Biochemist: A phenylalanine in a loop is the only aromatic residue at this site on a flagellar operon protein from Salimicrobium. Our binder is a nanobody, numbered sequentially along its chain.

The target reads: MEPKIHRSYHPMPLDVNRERSKPKETDRSFQEVLGQQLTLSKHARQRLEERNIEIPSEQWNKIGEKLTEAKRKGVRDSLVLTKEAVLVVNTNSNTVVTAMDKQSANSRLFTNIDGTIIM

The starting nanobody reads: QVQLVETGGGLVQTGGSLRLSCKASGRTSSLNAVGWFRQAPGKERDFVAKIIWSIDITTYADSVKGRFTISRDNASNMVYLLMNNLKPEDTAVYYCAAPSSSLINLYDPDDYDYWGQGTQVTVSS

A model of the two together, with the target as the first chain:
């Protein structure tokens, strides 16, 4: 079969979906890997898994600490750049809204972002 | 520890184009991002655009989106601001700036620790 269409990245609209804003009791173990009450949206988890991006637990903890500081500075939506990934994180809900590898983020214009965190 | 120097300002007519350059020197390996701000007489410094030093990720103020393009050349330690379709309200002193911190509120000049001397851009009718 001929290859159909390769997905090319387009600028992602920042969709403020609040995920599961509150962890449930049974979902606590699902969330504990992030340490600082960070929540991965379903889409962000899928993207990380699809691209085999692993972020260590201690780095999730540091991201959470930086998001607390970013919130104090009035940042609402931040890019977070790690070694392998670019994350979009909402500081009010502490939710990772989406994720992509660095190659996919290159040459991208991001809208509705008022902060940047470089790990 | 980082020095920034802007060049390329000048007088241009409405609808014209101009390219600003920012040369970074010193401990440039520690740069995280470079941005442009502008300040009109009697006004505060306003965010224009920013680019991440290590990867081509850009952000623009709404007032310049679609007209201005920020780019970088790390081999020469340069950042450029290409300004097209200039308007009289773009008249300002333009500064390049860089933070020392890895956490930045993009629109807050107080999060940027290194500043160039500024270059005047004047757009005449």
């Amino acid at each position: 079969m001929e290859p159909k269409i390769h997905r090319s990245y387009h600028p992602m609209p920042l969709d403020v979906n609040r995920e599961r804003s509150k962890p449930k009791e049974t979902d606590r173990s699902f969330q504990e890997v992030l340490g600082q009450q960070l929540t991965l949206s379903k889409h962000a988890r899928q993207r990380l898994e699809e691209r085999n991006i692993e972020i260590p637990s201690e780095q999730w903890n540091k991201i959470g600490e930086k998001l607390t500081e970013a919130k104090r500075k009035g940042v609402r939506d931040s890019l977070v750049l790690t070694k392998e990934a670019v994350l979009v994180v909402n500081t009010n809900s502490n939710t990772v809204v989406t994720a992509m590898d660095k190659q996919s983020a290159n040459s991208r214009l991001f809208t509705n972002i008022d902060g940047t965190i470089i790990m | 520890q980082v020095q920034l120097v802007e060049t390329g300002g000048g007088l241009v007519q409405t609808g014209g184009s101009l390219r600003l350059s920012c040369k970074a020197s010193g401990r440039t390996s520690s740069l995280n991002a470079v941005g442009w701000f502008r300040q009109a007489p009697g006004k505060e410094r306003d965010f224009v655009a920013k680019i991440i030093w290590s990867i081509d990720i850009t952000t623009y103020a709404d007032s310049v989106k679609g007209r201005f393009t920020i780019s970088r050349d790390n081999a020469s330690n340069m950042v450029y601001l290409l300004m097209n379709n200039l308007k009289p309200e773009d008249t300002a002193v333009y500064y390049c700036a860089a933070p020392s911190s890895s956490l930045i509120n993009l629109y807050d000049p107080d999060d940027y620790d290194y500043w160039g001397q500024g270059t005047q851009v004047t757009v005449s009718s």

Structural biologist: That phenylalanine is target F110. The nanobody's CDR2 lies against its loop, while CDR3 runs along the target strand ending at I118 and touches the helix bearing K73. Every structure and binding outcome here comes from computation, not experiment.

Biochemist: Take K50→L/T58→V/L106→R. In CDR2, K50 hydrogen-bonds to target T116, and T58 pairs backbones with target R108 and F110. In CDR3, L106 rests on target I113 and D114. Is this tolerated without losing affinity?

Structural biologist: No, predicted affinity falls. R106 adds hydrogen bonds to target I113 and T116, but L50 makes no lasting contact and V58 only grazes the loop. The CDR2 losses may outweigh the gain, though no replacement is isolated.

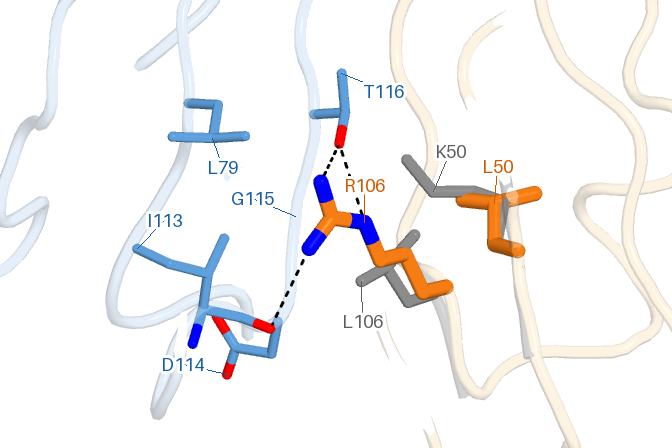
L106→R and K50→L near target I113, D114 and T116, with old side chains gray, new ones orange and target residues blue. Here and below, any dashes link polar atoms that lie close in one sampled model; a bond that most other predictions lack is treated as absent in the text.

Biochemist: How does K50→T/N105→E affect binding strength? K50 bonds to target T116, while CDR3's N105 bonds to the backbone of target K73 and touches V75.

Structural biologist: Predicted binding weakens sharply, and no reliable pose emerges. Threonine may be too short to reach target T116, but the glutamate could also be responsible.

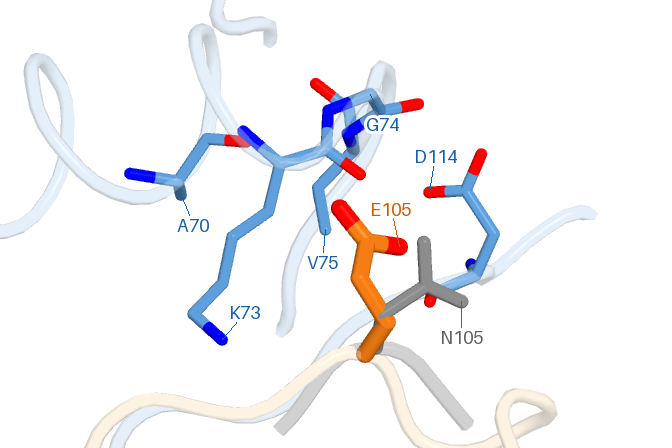
N105→E, laid onto the earlier pose, near target K73, V75 and D114.

Biochemist: Which way does affinity move with T58→S/N105→H, at the contacts with target R108, F110, K73 and V75?

Structural biologist: It stays about level in the predictions, so the current lead stands. S58 keeps both backbone pairings, and H105 trades its hydrogen bond for packing against target K73, G74 and V75, apparently an even exchange.

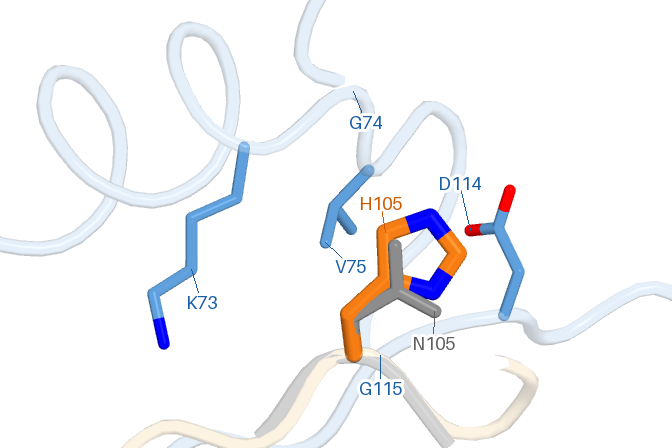
N105→H beside target K73, G74 and V75.

Biochemist: Is T58→W tolerated, where threonine pairs with target R108 and F110?

Structural biologist: No, predicted affinity drops steeply, without a trustworthy pose. The indole is probably too bulky where the backbones run so close.

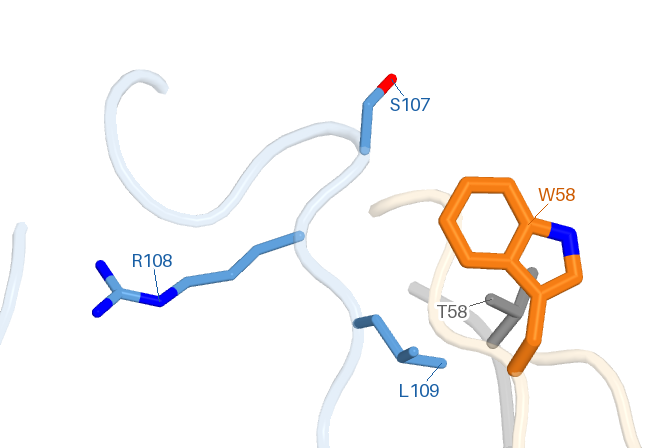
T58→W beside target S107, R108 and L109.

Biochemist: What is the impact of I57→T? This CDR2 isoleucine nestles against target V86, A105 and F110.

Structural biologist: Modelled binding is much weaker, and the complex has no dependable arrangement. A smaller, polar side chain likely suits that hydrophobic patch poorly.

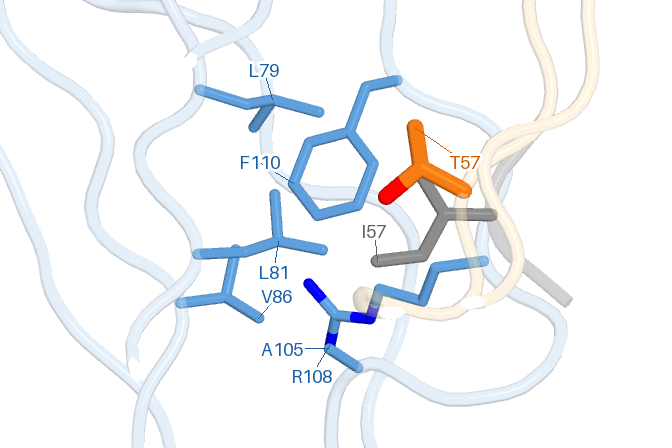
I57→T, laid onto the earlier pose, near target V86, A105 and F110.

Biochemist: Where does I55→L/T59→K/N105→R take affinity? In CDR2, I55 lies on target K102, A105 and N106, and T59 brushes F110 and I113. N105 holds target K73.

Structural biologist: Far downward, by prediction. With no convincing pose, there are no contacts to tell us which replacement is responsible.

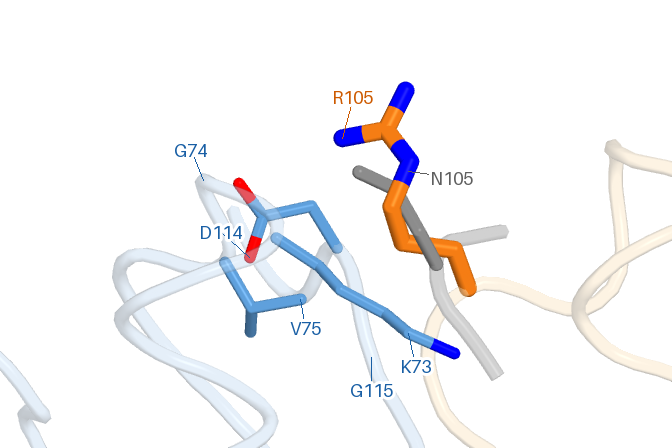
N105→R near target K73, V75 and D114.

Biochemist: Does affinity survive D56→G/I57→L? D56 uses its backbone to bond with target N106, S107 and R108, and I57 covers the hydrophobic patch.

Structural biologist: No, the predicted loss is large. G56 hardly reaches target N106, and L57 keeps only F110. Glycine's flexibility may loosen CDR2, and leucine's different branching may fit badly.

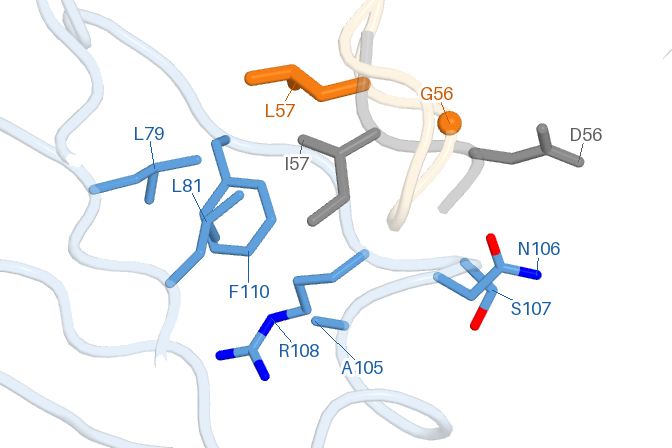
D56→G and I57→L near target N106, S107, R108 and F110.

Biochemist: What does I104→V do to binding strength? This CDR3 residue pairs backbones with target T116.

Structural biologist: Predicted strength increases, making this candidate the current lead. Valine keeps the same pairing, so the contacts don't explain the gain.

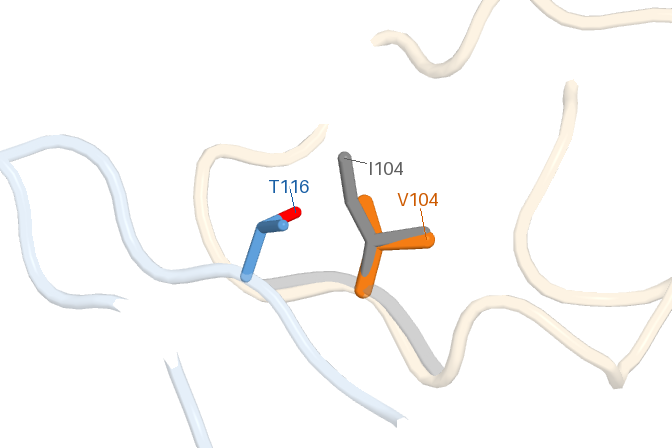
I104→V beside target T116.

Biochemist: Which direction for T58→P/N105→K/L106→D? T58 pairs with the target's F110 loop, N105 holds target K73 and V75, and L106 lies along target I113 to G115.

Structural biologist: Upward in the predictions, and all three carry forward. P58 gives up the backbone pairing. K105 keeps the bond to target K73 and also packs against it, while D106 retains its backbone bond to target D114 and adds a hydrogen bond to T116. Those additions may compensate, but none can be credited alone.

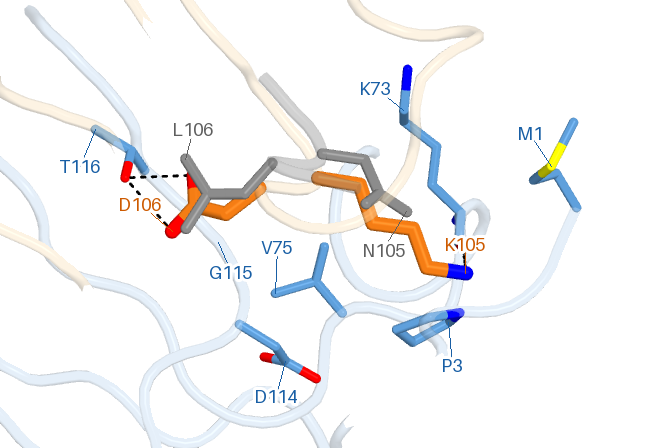
L106→D and N105→K near target K73, V75, D114 and T116.

Biochemist: Is L103→W tolerated? That CDR3 leucine sits between target I117 and helix residues E69, A70 and K73.

Structural biologist: No, computed affinity falls a long way. Tryptophan loses target E69 and spreads onto V75, G115 and T116. It touches more, yet is probably too large to sit well between helix and strand.

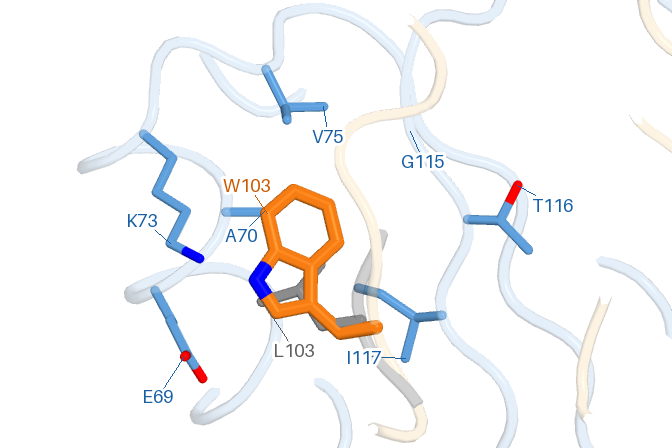
L103→W among target A70, K73, V75 and I117.

Biochemist: And the impact of S102→A/L103→Y/D108→N, all in CDR3? S102 bonds to target K66 and I118, L103 bridges helix and strand, and D108 has no stable contact.

Structural biologist: Predicted binding decreases greatly. A102 loses the bond to target K66, Y103 leaves target E69 and A70, and N108 stays unengaged. The missing hydroxyl and another bulky ring could both contribute.

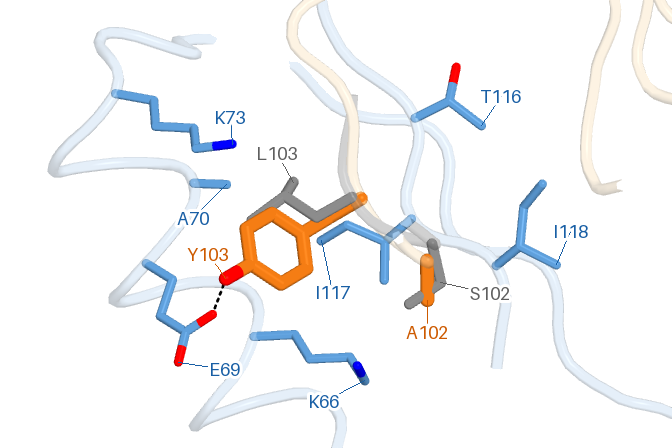
L103→Y and S102→A near target K66, K73, I117 and I118.

Biochemist: Which way with D56→S/L103→M/D108→F? D56 now bonds to target N106 and S107, L103 occupies the same cleft, and D108 remains free.

Structural biologist: Downward, as modelled. M103 keeps leucine's partners and F108 finds none, while S56 retains only a backbone pairing with target S107. That thinner attachment is a plausible cause, though unproven.

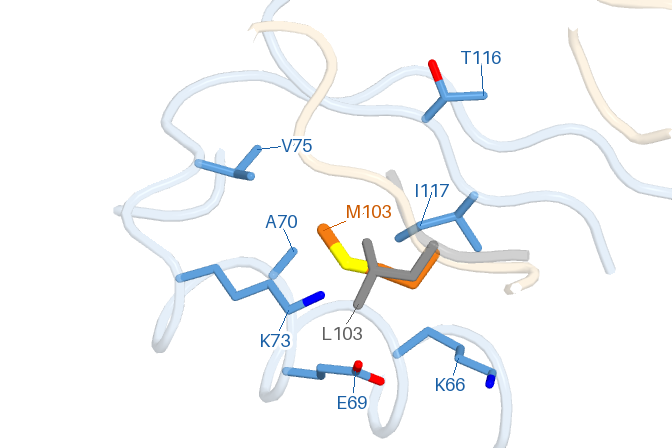
L103→M among target E69, A70, K73 and I117.

Biochemist: Is V104→I/D111→S tolerated? V104 pairs with target T116, and CDR3's D111 forms a salt bridge with target K73.

Structural biologist: Yes, predicted affinity even improves, and this becomes the current lead. S111 gives up the salt bridge, but I104 now packs against target T116, and S102 regains a hydrogen bond to the backbone of target I118. A snugger fit along the strand may explain it.

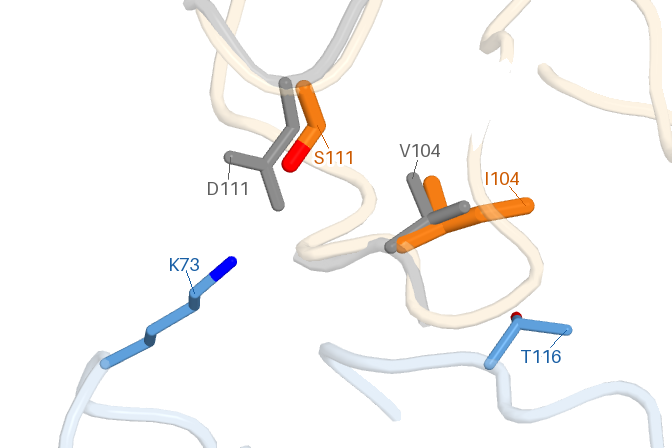
V104→I and D111→S near target T116 and K73.

Biochemist: What does I104→V do in this background, where isoleucine both pairs with and leans on target T116?

Structural biologist: Predicted strength decreases, so isoleucine stays. The packing and S102's regained bond both disappear. Since the same replacement helped earlier, its effect seems to depend on the surrounding residues.

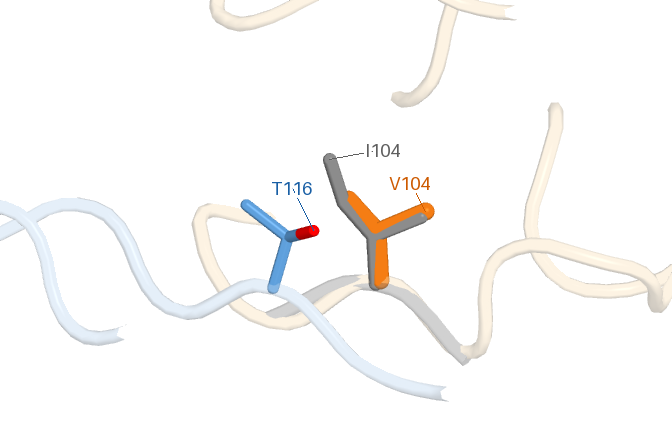
I104→V next to target T116.

Biochemist: Where does affinity go with S54→T/T59→Y? These CDR2 residues only skim target L81 and I113, respectively.

Structural biologist: Down, in the predictions. T54 remains peripheral, and Y59 packs on target I113 and bonds to T116. However, I57 trades target V86 for L79, so the ring may be nudging CDR2 out of place.

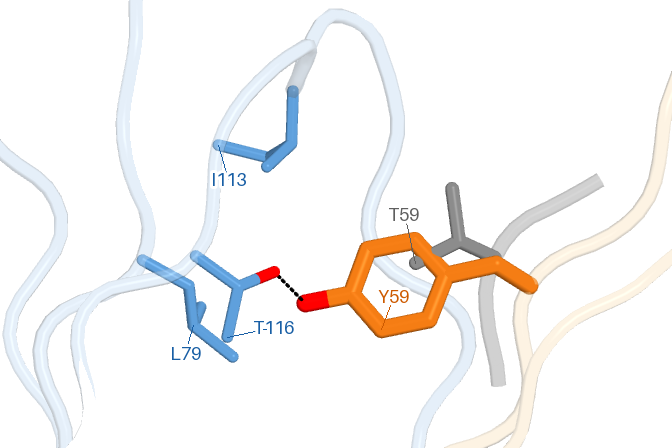
T59→Y near target L79, I113 and T116.

Biochemist: Is P58→T/S102→R/D106→S tolerated? P58 grazes target R108 and L109, S102 bonds to target K66 and I118, and D106 engages target D114, G115 and T116.

Structural biologist: No, predicted affinity declines. T58 restores the loop pairing, but R102 loses the bond to target K66, and S106 keeps only its backbone bond to target D114. The CDR3 losses probably dominate, and arginine near a lysine may add repulsion.

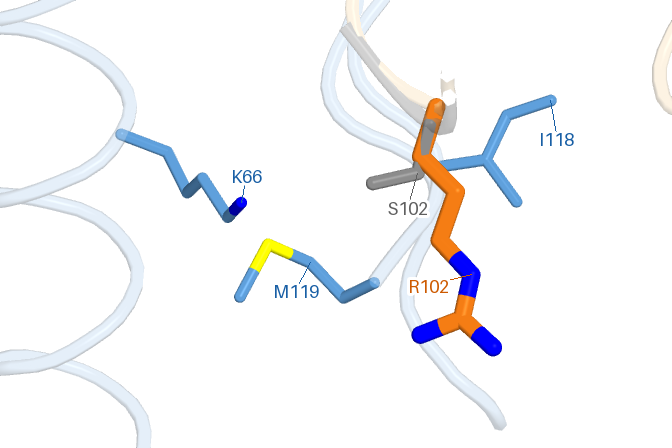
S102→R near target K66 and I118.

Biochemist: Which candidate is best overall?

Structural biologist: The one carrying T58→P/N105→K/L106→D/D111→S, with I104 as it began. It is predicted to bind far better than the start, with a confidently modelled interface.

Its sequence is: QVQLVETGGGLVQTGGSLRLSCKASGRTSSLNAVGWFRQAPGKERDFVAKIIWSIDIPTYADSVKGRFTISRDNASNMVYLLMNNLKPEDTAVYYCAAPSSSLIKDYDPDSYDYWGQGTQVTVSS

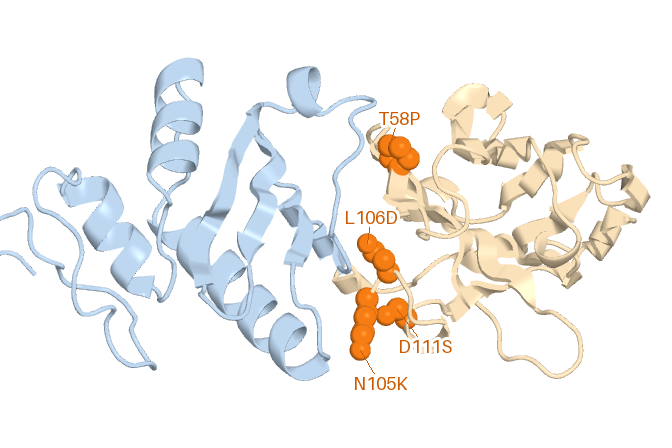
The whole final complex, with the target pale blue, the binder pale orange and side chains that differ from the start as orange spheres.

Biochemist: So what does this target want from a binder?

Structural biologist: In CDR2, the predictions favor isoleucine at 57 against target V86, A105 and F110, with aspartate at 56 holding the adjacent loop. Position 58 accommodates threonine, serine or proline in the combinations tried. K50 appears worth keeping for its bond to target T116.

In CDR3, they favor backbone pairing through 102, 104 and 106, with serine at 102 reaching target K66, leucine at 103 between helix and strand, and isoleucine or valine at 104, depending on context. Lysine at 105 and aspartate at 106 do well alongside P58, and D111's salt bridge looks dispensable. They disfavor tryptophan at 58 or 103 and polar threonine at 57, and extra contacts alone don't promise stronger predicted binding.